# Designing a minibinder against an IrrE N-terminal-like domain

Our target is an IrrE N-terminal-like domain-containing protein from Bacillales.

Target sequence: MTFVYTHLEDYIRDLYTSIGVTKPEQLDPRIIAPKLGFTVVYLPFDSVSYDNIIYIDSRLPEEEQWQEFCHELGHAISHSGNQAKTHILFREYQEWKANNFAFQACVPTFMLNQIQLPINEERAIDKIQLLFNVDYDFAKKRLNHYLNNHFFDGYNLPERSNYIGLR

Starting binder sequence: SALDEVVAVLWRVRGMTAEELKESLIEILSKYSVETRIFMSRMQIKVAEKGNPEQSEEDKRTKAKILSVAKELNKKYEKEYAAQ

A model of the two together, with the target as the first chain:
Amino acid sequence: MTFVYTHLEDYIRDLYTSIGVTKPEQLDPRIIAPKLGFTVVYLPFDSVSYDNIIYIDSRLPEEEQWQEFCHELGHAISHSGNQAKTHILFREYQEWKANNFAFQACVPTFMLNQIQLPINEERAIDKIQLLFNVDYDFAKKRLNHYLNNHFFDGYNLPERSNYIGLR
Amino acid sequence: SALDEVVAVLWRVRGMTAEELKESLIEILSKYSVETRIFMSRMQIKVAEKGNPEQSEEDKRTKAKILSVAKELNKKYEKEYAAQ
């Protein structure tokens, strides 16, 4: 279903362009966080966010630090009310949202649209890893999602509907 | 800033006893407001409570040390704040 990703893709584009982030080389927590009003801190502990501070686990490889930053940024942007914090299903929903956010924020569609990807899948994955600093599994999943949504959407848009958002 | 000073201490935490950690945090935060000290102790609790099923035993011990100290200091600072 493409509605959720279309809305989130637009949100990510608007978020990044509003702070002058339009190219993959600008995808750096130390550039992004302060422009969004967050402080990023590196420590050898599990990543977490608290208020306007985003902790990133310094023990992780650089690509995993980037993925964790985007996940924690998703949490930091979409903070929730007190009642919701005690319900297990709400916490799982918040993690799902943060993962969905990270999936798009790490490798933004509007930046992928500006890149010529090799036809060969493994070479395309390698290029995404290089440009967006993500691990192999992340890049492979993101590429497959991108190709499936954008090639198929271009041919059969009328039968599709977005299913996430303001529902 | 208070955050920078706490971070510097936490980078050294594995080589510290709980008492050394507590004394270091008290010293570096003594020049900041009680509100700032409360915020920092709450943040440290949040960091130390984060669970990871695959964390090492050393990580568990380190987090337990941080959590114990941060809770003690938070209680102290919250009491000081309430008395103002």

All the structures and effects we discuss are predictions from modelling, and none has been checked by experiment.

## 1. R to K at position 42

The variant with R to K at binder position 42 shows reduced predicted binding compared with the template, our best design so far, which here is the starting sequence. This substitution in helix 3 keeps the positive charge but exchanges a flat guanidinium group for an amine. Neither design has a reliable placement on the target, so we have no contacts to explain the difference.

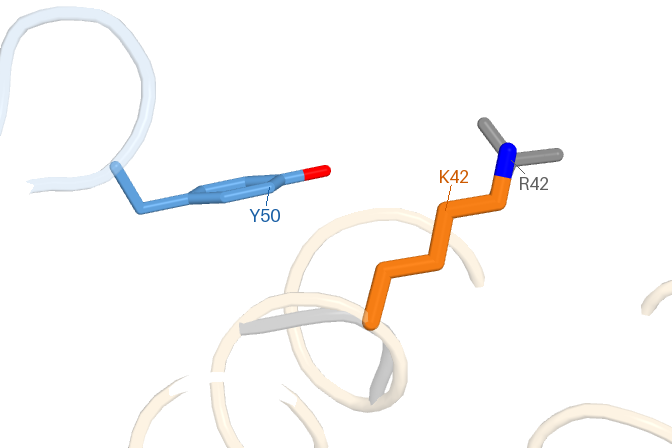
R to K at binder position 42 with target Y50, showing the old side chain in gray, the new one in orange and the target in blue. These views use one predicted model apiece and draw its polar contacts as dashes; the text follows the consensus of the predictions, so the two can differ.

## 2. K to H at position 63

It seems from the modelling that the variant with K to H at position 63 binds less strongly than the template. A flexible, positive side chain in helix 4 becomes a shorter, mostly neutral ring. The docking is uncertain before and after, and we keep K63.

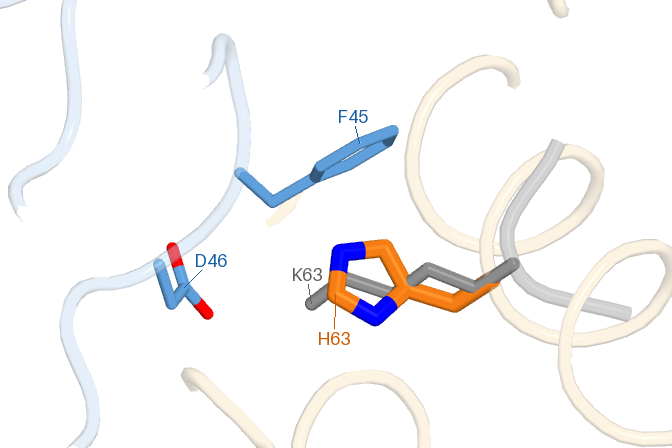
K to H at binder position 63, with target F45 and D46.

## 3. D to Y at position 59

In the presence of D to Y at position 59, predicted binding appears diminished. Helix 4 gives up a negative charge for a large aromatic ring, but the binder still finds no settled position, so the cause is unclear. D59 stays.

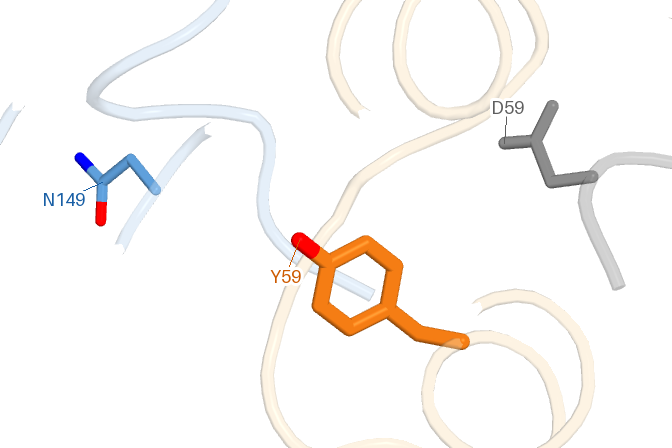
D to Y at binder position 59, with target N149 and the earlier binder superimposed on the variant's pose.

## 4. R to I at position 42

With R to I at position 42 in place, computed binding is weaker than for the template. This time we remove the charge from helix 3 and introduce a branched hydrocarbon. There is again no dependable interface to inspect, and the template stands.

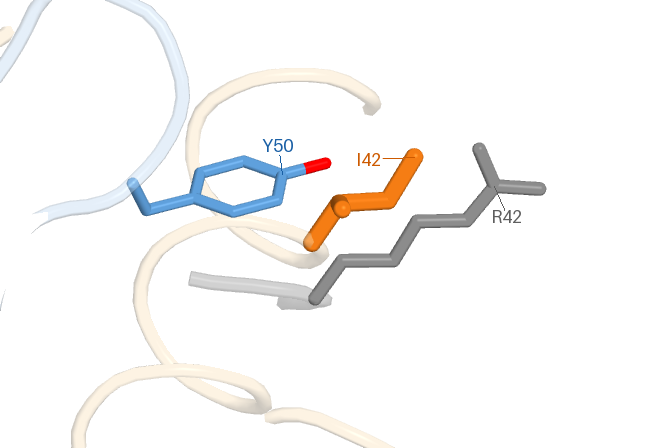
R to I at binder position 42, with target Y50.

## 5. K to R at position 63

The variant with K to R at position 63 shows reduced binding in the prediction. Helix 4 keeps its charge here, so charge alone does not seem to account for the preference for K. With both placements uncertain, we can say little more, and we retain K63.

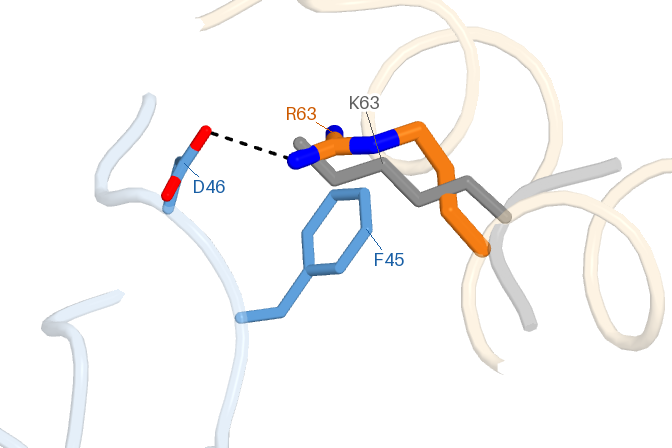
K to R at binder position 63, with target F45 and D46.

## 6. R to F at position 42

It seems that R to F at position 42 gives a variant predicted to bind less strongly than the template. F is flat, like the tip of R, but has neither its charge nor its hydrogen-bond donors. No convincing complex emerges to tell us which property matters. R42 remains.

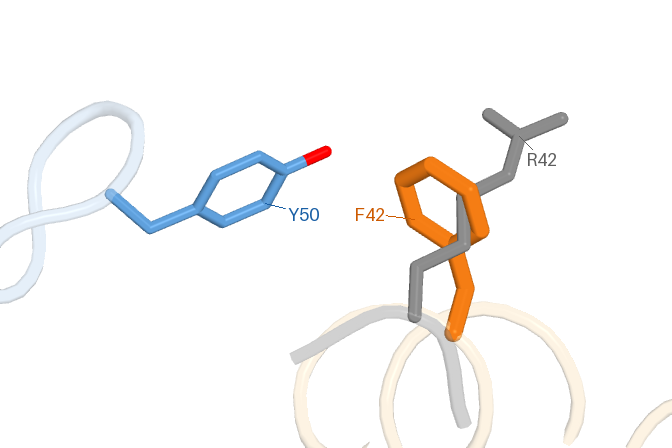
R to F at binder position 42, with target Y50.

## 7. F to M at position 39

In the presence of F to M at position 39, modelled binding appears diminished. This helix 3 site stays hydrophobic, with a flexible chain replacing a rigid ring. The binding mode is still unresolved, leaving the result unexplained, and we keep F39.

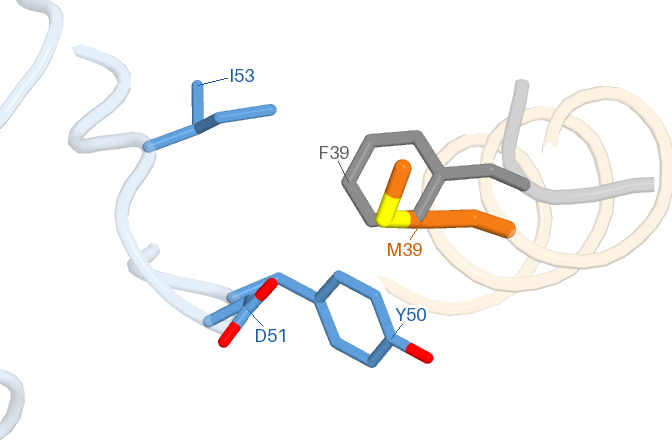
F to M at binder position 39, with target Y50, D51 and I53.

## 8. K to T at position 46

With K to T at position 46 in place, predicted binding is much stronger than for the template. For the first time, the binder adopts a well-defined position, with T46 in helix 3 resting against Y50 on a target strand. We can infer that a compact, uncharged residue lets the helix approach this ring, where the long, charged K may have been in the way. This variant becomes the template.

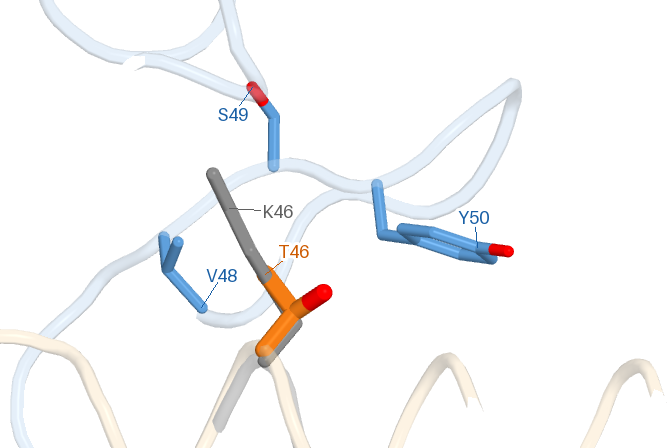
K to T at binder position 46, with target V48, S49 and Y50.

## 9. V to A at position 7

The variant with V to A at position 7 shows greatly reduced predicted binding. In the template, V7 reaches from helix 1 to V41 and L43, two hydrophobic residues on a target strand. With A, the binder no longer docks reliably. Those two missing methyl groups probably provide important cover for this nonpolar patch, so we keep V7.

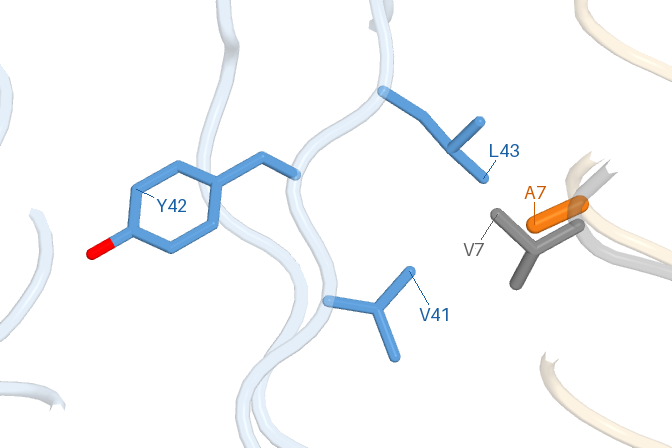
V to A at binder position 7, with target V41, Y42 and L43.

## 10. V to W at position 47

It seems from the modelling that the variant with V to W at position 47 binds less strongly than the template. V47, in helix 3, sits against target F45 and Y55. W keeps both, reaches target V48 and forms a hydrogen bond to the backbone of target D46. Binder M43 also picks up target I53.

But look elsewhere: binder W11 loses its packing against target Y42, and binder D59 comes close to target D46, another negative charge. The large ring may shift the binder enough to cost more than it gains locally. We stay with V47.

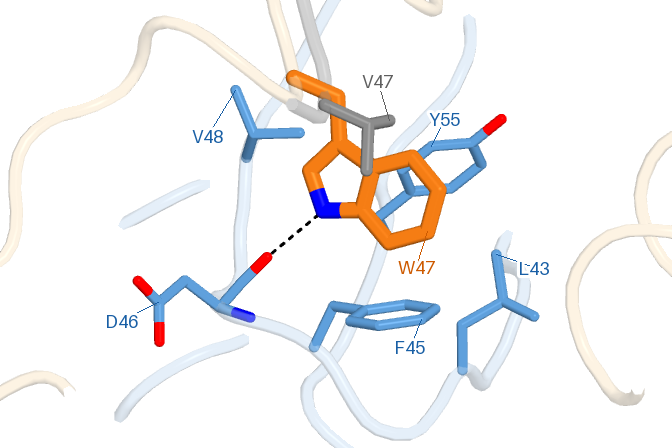
V to W at binder position 47, with target L43, F45, D46, V48 and Y55.

## 11. I to V at position 26

In the presence of I to V at position 26, predicted binding appears enhanced. Neither side chain makes a lasting contact with the target from this site in helix 2, so the interface does not explain the gain. Removing one carbon might adjust how the binder's own helices fit together, though that is conjecture. We carry V26 forward alongside T46.

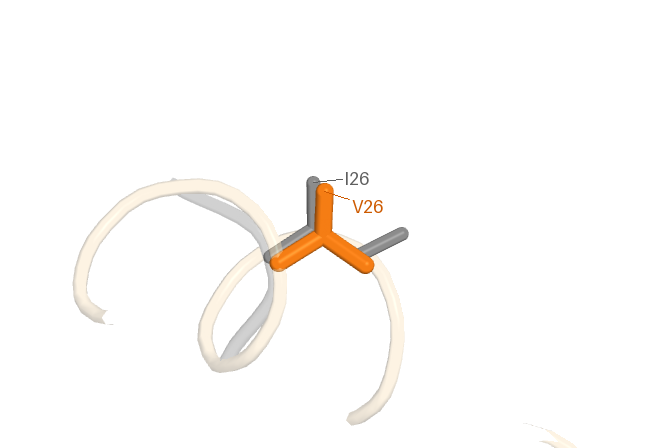
R-group view of I to V at binder position 26, with no target residue near enough to be drawn.

## 12. R to G at position 42

With R to G at position 42 in place, computed binding is far weaker than for the template. We can now see R42 lying against target Y50, and with G the defined binding mode disappears. G removes the side chain and tends to destabilize helices. Since K, I and F also fared worse, albeit in the starting design, a long side chain with a flat, charged tip may be especially suited to this aromatic neighbour. We keep R42.

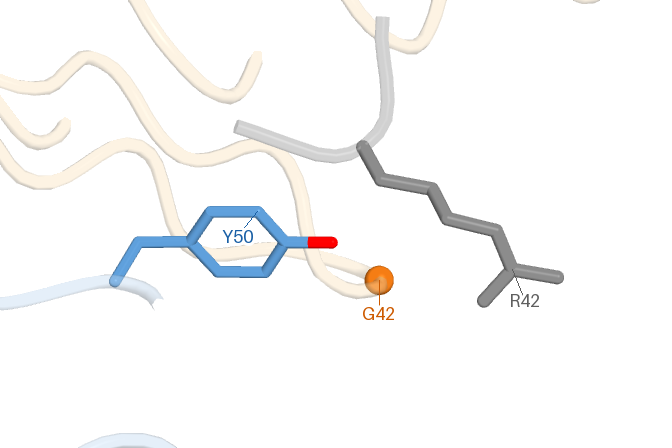
R to G at binder position 42, with target Y50 and the variant superimposed on the template's pose.

## 13. L to N at position 10

The variant with L to N at position 10 shows sharply reduced binding in the prediction. L10, in helix 1, meets target L43, whereas the N variant has no trustworthy placement. A polar amide is probably a poor match for a hydrocarbon surface that offers it no hydrogen bonds. L10 stays.

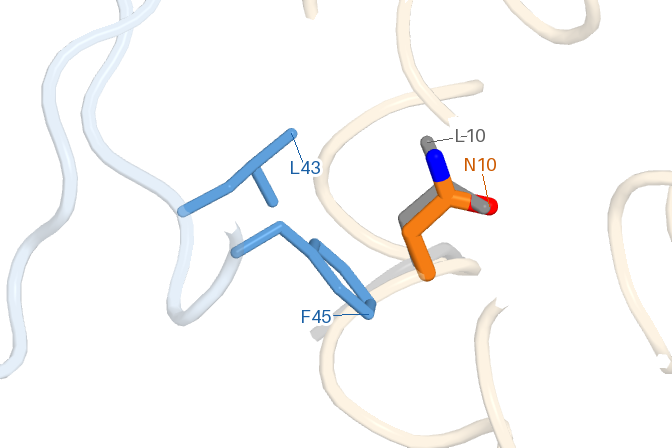
L to N at binder position 10, with target L43 and F45 and the variant superimposed on the template's pose.

## 14. V to F at position 13

It seems that V to F at position 13 gives a variant predicted to bind far less strongly than the template. V13, also in helix 1, touches F45 in a target loop. Two aromatic rings can pair well, yet here the binder loses its settled position. There may simply be too little room for the larger side chain, and we retain V13.

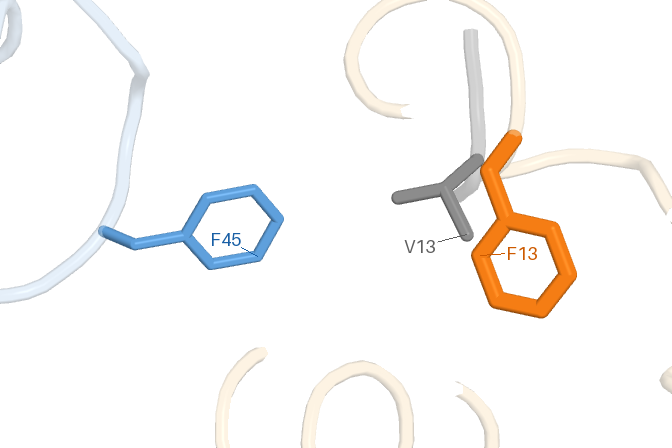
V to F at binder position 13, with target F45 and the variant superimposed on the template's pose.

## 15. T to L at position 46

In the presence of T to L at position 46, modelled binding appears greatly diminished. T46 fits against target Y50, but with L the docking becomes uncertain, as it was with K. Removing the original charge is therefore not enough. The site probably needs a short side chain, although the hydroxyl or branching of T could also matter. T46 remains.

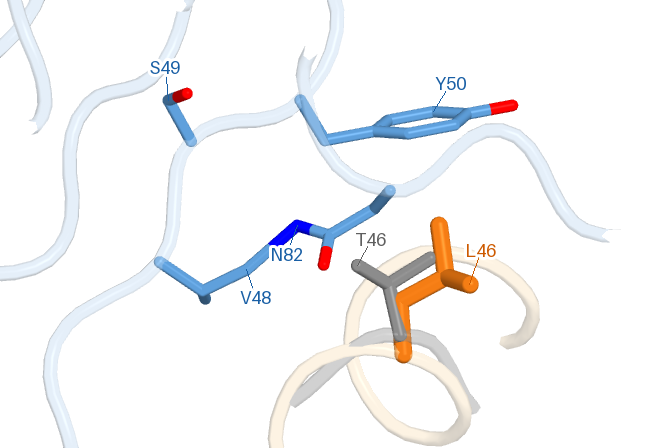
T to L at binder position 46, with target V48, S49, Y50 and N82.

## 16. M to A at position 43

With M to A at position 43 in place, predicted binding is much stronger than for the template. M43, in helix 3, touches target Y50 and Y55, while A keeps only Y50. Binder T46 now reaches target V48. Over in helix 1, V13 loses target F45, and R14 loses its hydrogen bond to the backbone of target P44.

So we have a large predicted gain despite lost contacts. One interpretation is that trimming M lets helix 3 seat more comfortably against the target strand. We adopt A43.

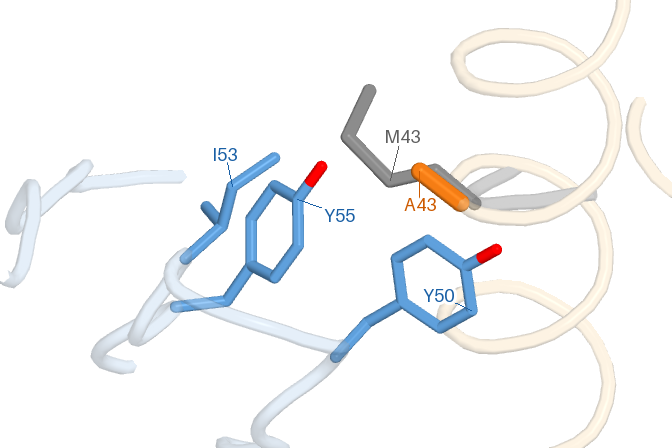
M to A at binder position 43, with target Y50, I53 and Y55.

## What this target wants from a binder

Our best design combines K to T at position 46, I to V at position 26 and M to A at position 43. It has a confidently modelled interface and is predicted to bind far better than the starting design.

Final binder sequence: SALDEVVAVLWRVRGMTAEELKESLVEILSKYSVETRIFMSRAQITVAEKGNPEQSEEDKRTKAKILSVAKELNKKYEKEYAAQ

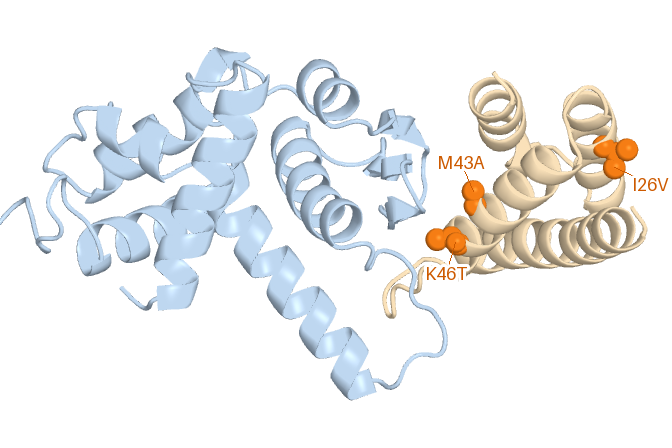
The final complex, with the target in pale blue, the binder in pale orange and side chains that differ from the start as orange spheres.

The predictions favor hydrophobic cover from helix 1 along the target strand containing V41 and L43. Binder V7 and L10 supply it, flanked by L3 and W11, which were never varied. W11 also forms a hydrogen bond to the backbone of target Y42.

On helix 3, they favor compact residues, A43 and T46, against target Y50, with the larger F39 and R42 alongside. A modest hydrophobic residue, V47, suits target F45 and Y55. Away from the interface, V is preferred to I at position 26.

Polar contacts complete the model. Binder N52 forms a hydrogen bond and K63 a salt bridge with target D46, while binder D59 pairs with target R59. Those charges look worth keeping, although they were varied only before the binder had a defined position.

Finally, the predictions argue against extra bulk at binder positions 13, 43, 46 and 47, shrinking V7, making L10 polar or replacing R42. For this target, they favor side chains sized to fit, even when a larger one would touch more of the surface.